# Two helices against an acidic surface: a minibinder for an alkaline-shock protein

The target is an alkaline-shock protein from an unclassified Candidatus Sumerlaeota bacterium; the sequence used may be one domain of it. Structures and outcomes alike are computed: each outcome is a predicted change in binding, and nothing here has been measured.

Target sequence: MLGEIKIENEVVAKIASLTAVEVDGIVGLVGKFSIGEMLGRKDVDKGVVVAIDGSSVTINVEVNVEYGINIYDACHRLQRQVKDSVEEMTGLVVDRVNVNVRDILVPPRESKERGHAKTA

The binder is a 68-residue minibinder built from three helices.

Starting design: SEIEAAAKAIAGMDEPQARAAFRVVLRRLQRARENGGSEEEIEELLELVGVLAARRIRLRRERRRRRQ

The two are predicted to dock like this:
């Protein structure tokens, strides 16, 4: 067994947040980007709270979802993708990804999915 | 800036390149923390971690969408 690189909560939170925003049906992360900044905590990223216990990781993600999708399916895909990305990139074991759906967002009439390119 | 130049170089990486660079930056971050590196150095390394993570996530998503 090789020695592990010590992975900070902030790195895990960055991976989780970046993964979550790429999941179809997820409009964005919810949370004050200022919670961690106001308190000086580095283990918090917008809408993500991470706890690492040895090599075991719990990730809590709070999101808004798009109206009209299968929310359960979207959340399940989010859980799987976050788990896979974190484990693959860090070597840690993700025990749990908890997803809290804060709001279901209805697009304004003029901003239905096709309003702006998201190809970047 | 060095971050902007690095981001441009990272955008051209394939998945093995991005994976290798990511591990290098993680190790540099760990060493900087252990050796009392400046806050500026640590912030730059964390930014690089984020850019590399984003690249890896994007490459994996593109591969999955094509392979299904």
């Amino acid at each position: 067994m090789l020695g592990e690189i010590k992975i900070e909560n902030e790195v895990v939170a960055k991976i989780a947040s970046l993964t979550a925003v790429e999941v179809d049906g997820i409009v964005g992360l919810v949370g004050k980007f200022s919670i961690g900044e106001m308190l000086g905590r580095k283990d918090v990223d917008k809408g993500v709270v991470v706890a690492i216990d040895g090599s075991s990781v719990t990730i809590n993600v709070e999101v808004n979802v798009e109206y009209g999708i299968n929310i359960y399916d979207a959340c399940h895909r989010l859980q799987r993708q976050v788990k896979d990305s974190v484990e693959e990139m860090t070597g840690l074991v993700v025990d749990r990804v908890n997803v809290n759906v804060r709001d279901i967002l209805v697009p304004p009439r003029e901003s239905k999915e096709r309003g702006h390119a998201k190809t970047a | 800036s060095e971050i902007e130049a690095a981001a441009k170089a990272i955008a051209g990486m394939d998945e093995p390149q991005a994976r290798a660079a990511f591990r290098v930056v993680l190790r540099r971050l760990q060493r900087a923390r252990e050796n009392g590196g400046s806050e500026e150095e640590i912030e730059e390394l964390l930014e690089l971690v984020g850019v590399l993570a984003a690249r890896r996530i994007r490459l994996r998503r593109e591969r999955r969408r094509r392979r299904q």

In the starting model, helices 2 and 3 of the binder lie against the target, while helix 1 makes no clear contact. The site has a greasy strip, formed by target residues Val11, Ile15, Leu18 and Met89, and it is edged by acids: Glu8, Glu10, Glu22, Asp24 and Glu88.

The binder matches both features. From helix 2, Phe22 rests on target Ile15 and Met89, Leu26 on Val11, and Leu29 on Glu8, while Arg33 forms a salt bridge with Glu8. From helix 3, Ile57 nestles among target Leu18, Thr19, Glu22 and Met89. Nearby, binder Arg56 pairs with target Glu88, and Arg61 with Glu22 and Asp24. Leu46, at the other end of the helix 3 contact, lies against target Glu10 and Lys14.

Each step below changes the best design so far, and a change is kept only if the prediction improves.

## Step 1: L29Y and E34R

Both substitutions are on helix 2. Leu29 leans on target Glu8, an acid that offers a greasy side chain little. Glu34 has no steady contact with the target.

The pair comes out ahead in the prediction and becomes the best design so far. Tyr29 now lies against target Ile7 and Val11 and hydrogen-bonds to Glu10, while Arg34 only grazes Ile7. There is a cost, since binder Arg33 loses its salt bridge with target Glu8 and Gln30 its contact with Lys6. Tyrosine probably suits this spot because it has both a ring for the greasy residues and a hydroxyl for the acid, though the two substitutions are not tested apart.

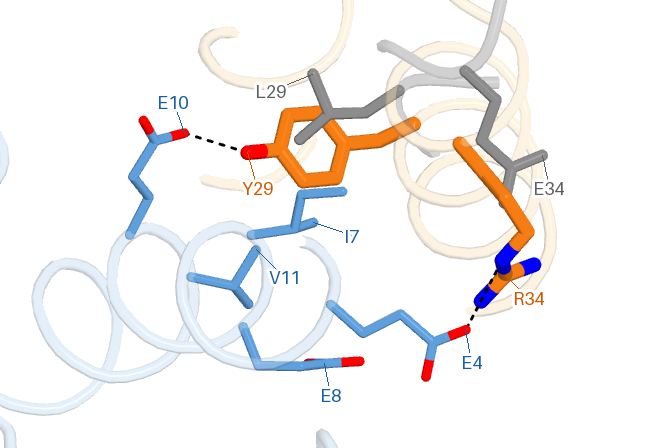
Close-up of L29Y and E34R, with the old side chains in gray, the new ones in orange and target residues, including Ile7, Glu8, Glu10 and Val11, in blue. These views use one predicted model apiece and draw its polar contacts as dashes; some don't hold up in repeat predictions, and the text doesn't count them.

## Step 2: F22Y and L26I

These two helix 2 residues face the greasy strip. Phe22 sits on target Met89 and Leu26 on target Val11. F22Y adds a hydroxyl to the ring, and L26I keeps the side chain greasy but changes its shape.

The variant comes out behind in the prediction, so the best design so far stands. Tyr22 stays on target Met89 and even gains a hydrogen bond to its backbone, and Ile26 stays on Val11. The contacts therefore do not explain the drop, and neither substitution can be singled out.

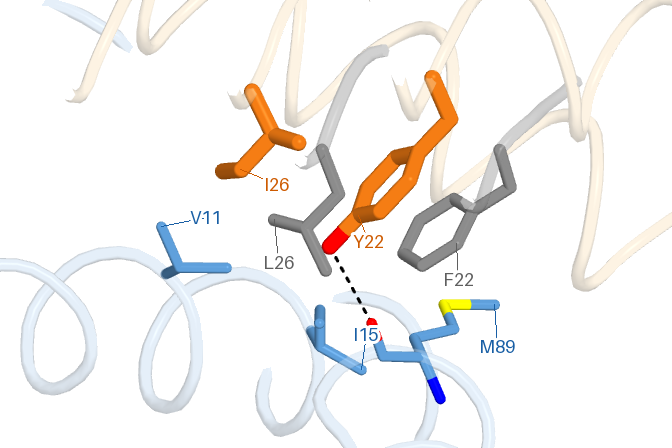
Close-up of F22Y and L26I beside target Val11, Ile15 and Met89.

## Step 3: L26H and A54V

Leu26 is changed once more, this time to a polar ring. Its partner is on helix 3, where the small Ala54 rests on target Leu18 and becomes the slightly larger valine.

This variant comes out far behind in the prediction and is dropped. His26 leaves target Val11 and hydrogen-bonds to Glu8 instead, while Val54 keeps its place on Leu18. The whole binder also shifts: Arg56 loses its salt bridge with target Glu88, and Ile57 loses Leu18 and Glu22. New contacts elsewhere, such as a salt bridge from binder Glu47 to target Lys14, do not make up for this. A likely reason is that a polar side chain is a poor replacement for leucine on the greasy strip.

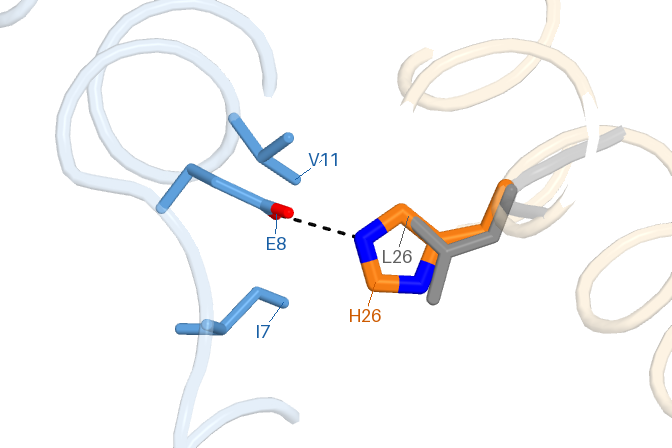
Close-up of L26H near target Ile7, Glu8 and Val11, with the old binder laid onto the new pose.

## Step 4: A53R and R60E

Both positions are on helix 3. Ala53 lightly touches target Ile15, Leu18 and Met89, where the helix runs close to the surface. Arg60 hydrogen-bonds to target Ser85 and forms a salt bridge with Glu88. A53R puts a long, charged side chain in place of a tiny one, and R60E reverses a charge.

The pair comes out far behind in the prediction, and the best design so far is unchanged. The model no longer settles on a reliable pose, so new contacts cannot be read. Crowding at position 53 or repulsion between Glu60 and the target's acids could each be responsible; the step does not separate them.

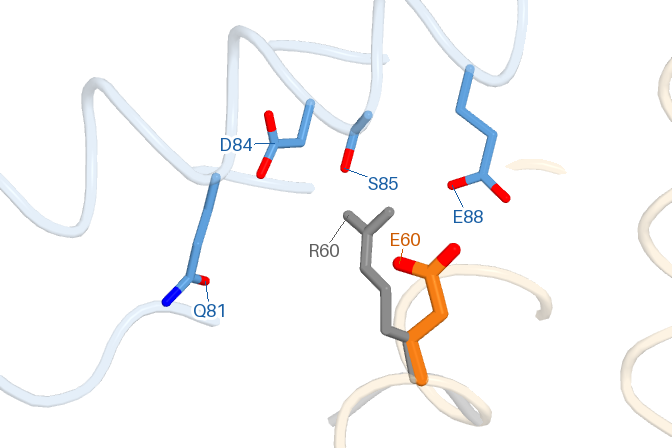
Close-up of R60E near target Gln81, Asp84, Ser85 and Glu88, with the variant laid onto the earlier design's pose.

## Step 5: I57T and R60H

Ile57 fills the space between target Leu18, Thr19, Glu22 and Met89. Threonine is shorter there and carries a hydroxyl. Arg60, still bound to target Ser85 and Glu88, becomes histidine.

The variant comes out far behind in the prediction and is not kept. Thr57 retains only target Thr19 and adds a hydrogen bond to Ser85, while His60 does little more than brush Asp84. The pose shifts, and binder Arg19 and Arg33 pick up salt bridges with target Glu88 and Glu8. The likeliest weakness is the lost greasy contact at position 57, although R60H may contribute.

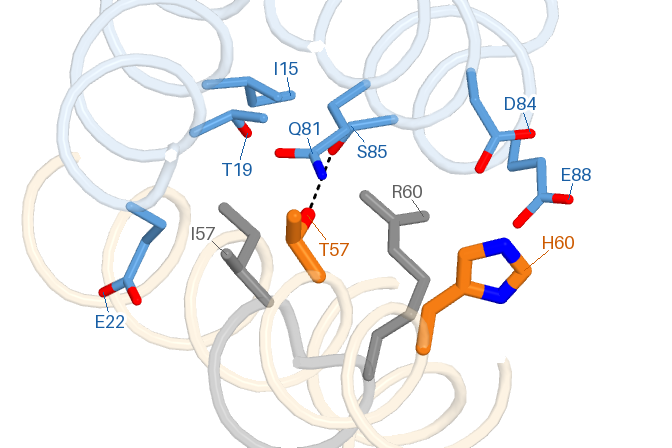
Close-up of I57T and R60H among target residues including Thr19, Glu22, Asp84, Ser85 and Glu88.

## Step 6: A54G and R60K

Here Ala54, resting on target Leu18, loses its only side-chain carbon. Arg60 becomes lysine, which has the same charge but a simpler end group.

The variant comes out level in the prediction, so the best design so far stays in place. Gly54 keeps just a trace of contact with target Leu18. Lys60 holds the salt bridge with Glu88 but gives up the hydrogen bond to Ser85. Keeping the positive charge at position 60 may be enough to preserve most of what arginine does there.

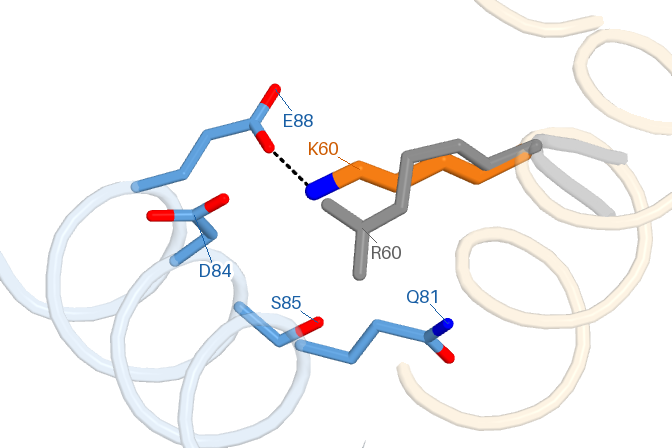
Close-up of R60K near target Gln81, Asp84, Ser85 and Glu88.

## Step 7: A54Y and R60S

The same two positions now change in another way. Ala54, on target Leu18, becomes a large aromatic residue, and Arg60, paired with target Glu88 and Ser85, becomes a short, uncharged serine.

Once more the result is level in the prediction, and nothing is carried forward. Tyr54 covers target Leu18, reaches Glu22 and hydrogen-bonds to it. Ser60 makes no steady contact at all. The gain at 54 may offset the loss at 60, but the pair cannot show this directly.

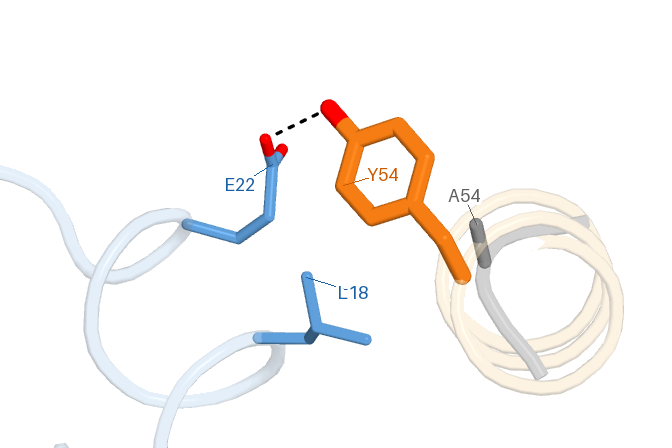
Close-up of A54Y beside target Leu18 and Glu22.

## Step 8: V49W and I57Q

Val49, on helix 3, just meets target Val11, and tryptophan is far bulkier. Ile57, in its pocket of Leu18, Thr19, Glu22 and Met89, becomes glutamine, which is similar in reach but polar.

The pair comes out far behind in the prediction and is discarded. The predicted pose is too uncertain to show where either new side chain goes. One plausible cause is the polar group of Gln57 in a largely greasy setting, but the bulk of Trp49 could be just as much to blame.

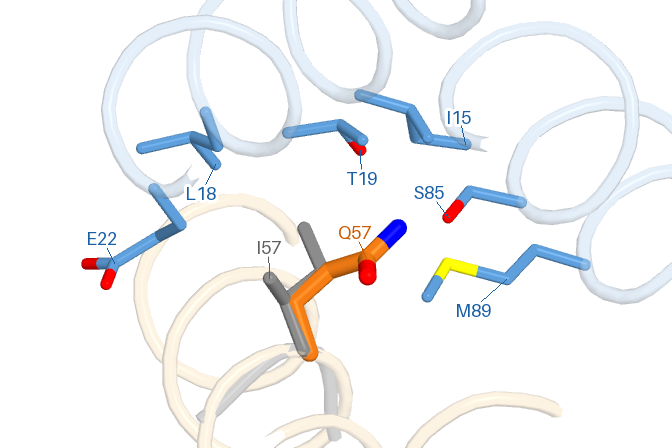
Close-up of I57Q among target residues including Leu18, Thr19, Glu22 and Met89, with the variant laid onto the earlier design's pose.

## Step 9: L46F and R56H

Leu46 lies along target Lys14 near the start of helix 3. Arg56 forms a salt bridge with target Glu88 and rests on Met89. The first becomes a larger aromatic residue, the second a smaller ring that is mostly uncharged at neutral pH.

The variant comes out behind in the prediction, leaving the best design so far as it was. Phe46 touches target Glu10, Val11 and Lys14, so contact there does not shrink. His56 keeps Met89 but loses the salt bridge with Glu88, and Ile57 loses its contact with Glu22. The lost charge pairing is a reasonable suspect, though L46F is not cleared.

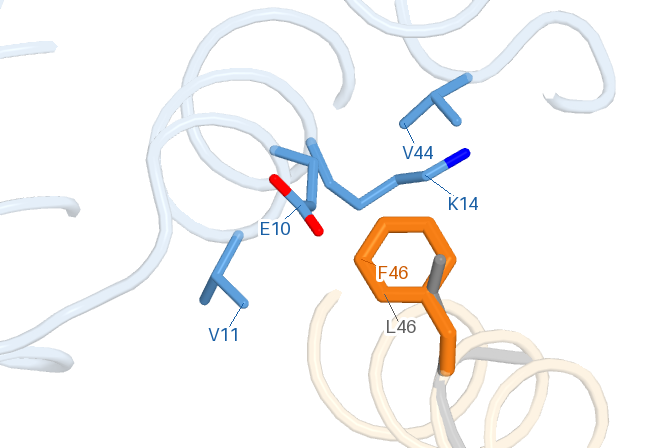
Close-up of L46F near target Glu10, Val11, Lys14 and Val44, with the old binder laid onto the new pose.

## Step 10: E2P and R61K

Glu2, near the start of helix 1, is away from the target. Arg61, on helix 3, forms salt bridges with target Glu22 and Asp24. Lysine keeps its positive charge.

This pair comes out ahead in the prediction and becomes the best design so far, now carrying L29Y, E34R, E2P and R61K. Pro2 still touches nothing on the target. Lys61 keeps both salt bridges and also hydrogen-bonds to the backbone of Glu22. That is a small change, and the contacts do not settle which substitution brings the gain.

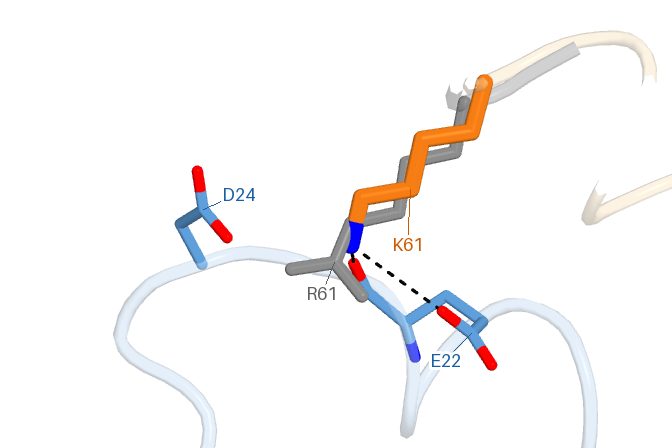
Close-up of R61K between target Glu22 and Asp24.

## Step 11: Y29F and L46M

Tyr29, introduced in the first step, lies on target Ile7, Glu10 and Val11, with hydrogen bonds to Glu10 and to the backbone of Ile7. Y29F removes only its hydroxyl. Leu46, on target Glu10, Val11 and Lys14, becomes the more flexible methionine.

The result is level in the prediction, and the best design so far is kept. Phe29 loses the hydrogen bonds and rests on target Glu8 and Val11, while Met46 keeps all of leucine's contacts. The aromatic ring may therefore matter more at position 29 than the hydroxyl does, unless L46M hides a small loss.

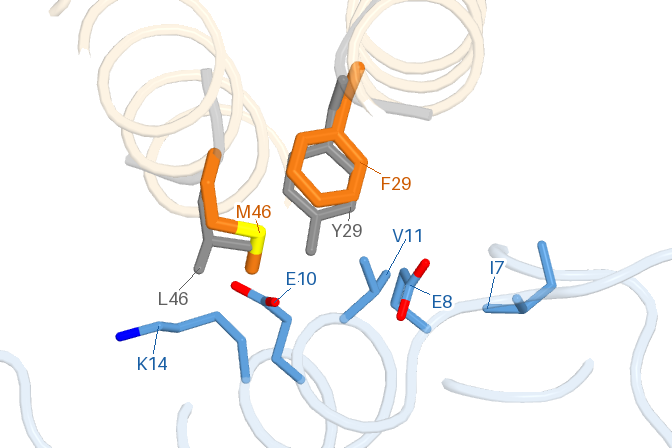
Close-up of Y29F and L46M near target Ile7, Glu8, Glu10, Val11 and Lys14.

## Step 12: R19E and L26I

Arg19, on helix 2, has no steady contact, and R19E reverses its charge. Leu26, on target Val11, becomes isoleucine as it did in step 2, now with a different partner.

The variant comes out behind in the prediction and is set aside. Ile26 still covers target Val11, and Glu19 touches nothing. Elsewhere, however, binder Arg56 loses its salt bridge with target Glu88, and binder Glu15 now sits near that same acid. Less favorable charge pairing around Glu88 may account for the drop, but L26I could share in it.

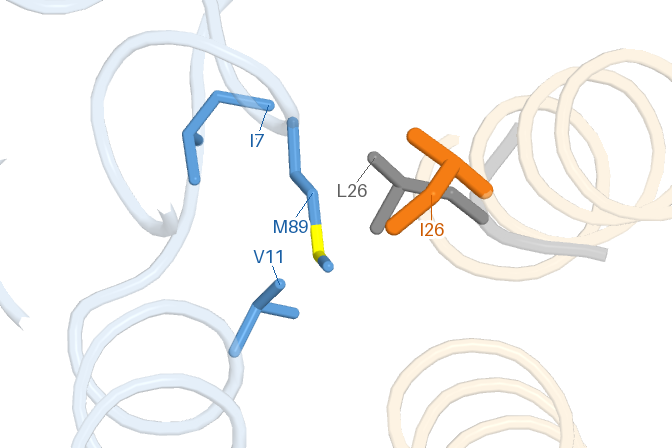
Close-up of L26I near target Ile7, Val11 and Met89.

## Step 13: K8R and R33K

Both substitutions exchange one positive residue for another. Lys8, on helix 1, is clear of the target. Arg33, on helix 2, rests on target Ile7 and pairs with Glu10.

The pair comes out level in the prediction, so no change is made. Arg8 remains without contact, and Lys33 keeps the salt bridge with target Glu10 while giving up Ile7. The retained charge is probably what counts at position 33.

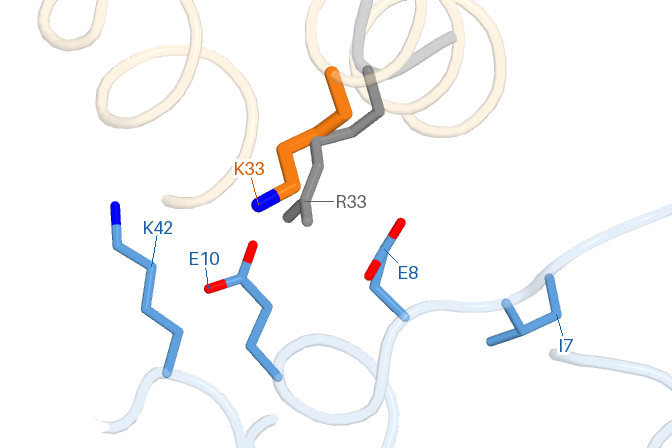
Close-up of R33K near target Ile7, Glu8, Glu10 and Lys42.

## Step 14: I10V and E39K

Neither Ile10 on helix 1 nor Glu39 on helix 3 has steady contact with the target. I10V trims a greasy side chain, and E39K reverses a charge.

Again the prediction is level, and the best design so far remains. Val10 and Lys39 are as free of the target as the residues they replace, which fits the lack of effect.

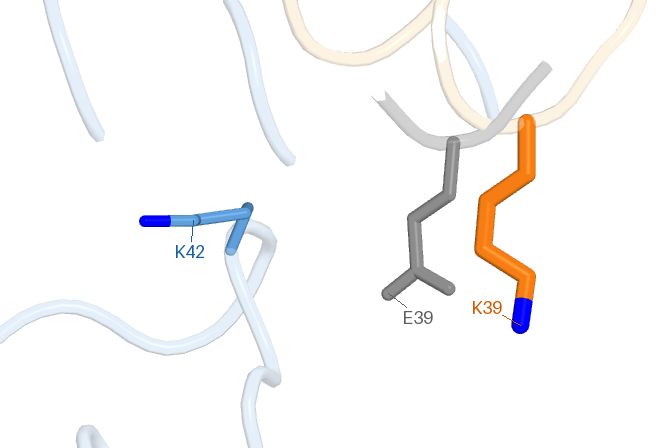
Close-up of E39K, with target Lys42 nearby.

## Step 15: E43D and L46E

Glu43 lightly meets target Lys42, and E43D shortens it by one carbon. Leu46 spans target Glu10, Val11 and Lys14, and L46E replaces its greasy side chain with an acid.

The variant comes out behind in the prediction and is not adopted. Asp43 no longer reaches the target. Glu46 stays on target Lys14 but loses Val11 and sits close to Glu10, which has the same charge. That repulsion is a likely reason, with a possible small part from E43D.

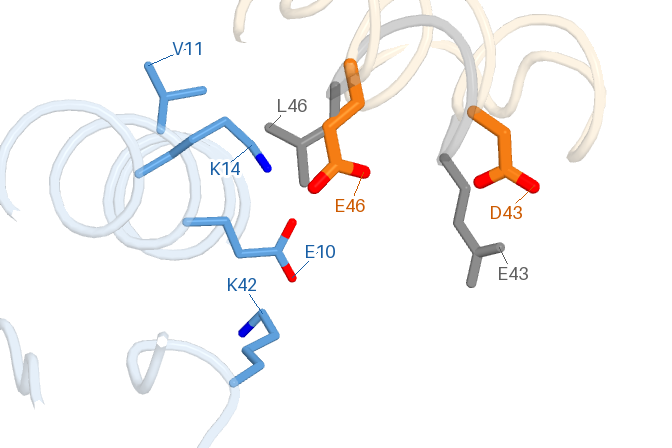
Close-up of L46E and E43D near target Glu10, Val11, Lys14 and Lys42.

## Step 16: E39Y and A53L

Glu39, free of the target, becomes a large aromatic residue. Ala53, close to target Ile15, Leu18 and Met89, becomes leucine, which is greasy like its surroundings but much larger.

The pair comes out far behind in the prediction, and the best design so far is unchanged. No dependable pose emerges, so the new contacts stay unknown. Since A53R in step 4 also fared badly, lack of room at position 53 is a fair inference, although both steps include a second substitution.

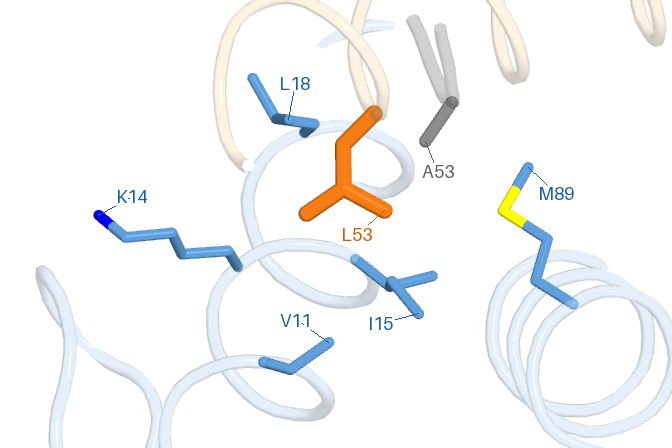
Close-up of A53L near target Val11, Lys14, Ile15, Leu18 and Met89.

## The final design

The overall best is the design from step 10, with L29Y, E34R, E2P and R61K. It comes out far ahead of the starting design in the prediction, and its modelled interface is confident.

Final design: SPIEAAAKAIAGMDEPQARAAFRVVLRRYQRARRNGGSEEEIEELLELVGVLAARRIRLRKERRRRRQ

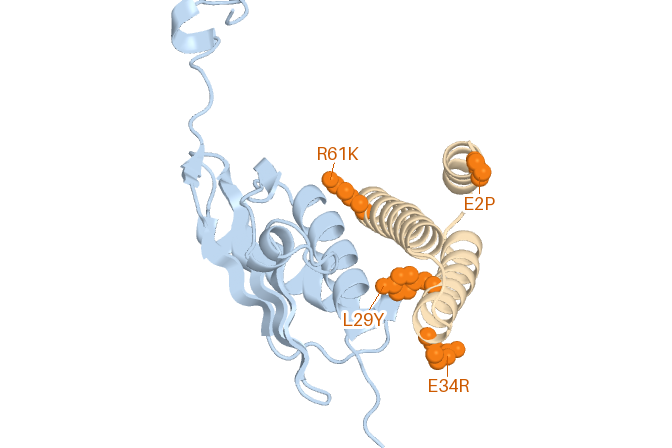
The whole final complex, with the target in pale blue, the binder in pale orange and the side chains that differ from the start shown as orange spheres.

## What this target wants from a binder

The predictions favor a greasy center with positive charge around it. At the center, Ile57 sits among target Leu18, Thr19, Glu22 and Met89, and both polar replacements fall far behind, each with a partner. Leu26 covers target Val11; histidine fares much worse than isoleucine, but both trail. Phe22 belongs to the same greasy contact, though its one test is not conclusive.

Position 29 favors an aromatic side chain, with tyrosine and phenylalanine about level. Position 46 favors a greasy, flexible one: leucine and methionine look equivalent, while glutamate, and perhaps phenylalanine, does not suit it.

Around the center, positive residues at 33, 56, 60 and 61 meet target Glu10, Glu88, Glu22 and Asp24. Lysine can stand in for arginine at 33, 60 and 61. Position 60 may even tolerate serine when Tyr54 is present, but a negative charge there is a risk.

Size matters where helix 3 runs close to the target. Position 53 is best left as alanine, whereas 54 accepts glycine or tyrosine. The things to avoid are polar groups in the greasy center, acids facing the target's acids, and bulk at position 53. Because most substitutions were tried in pairs, these remain working rules, best checked one substitution at a time.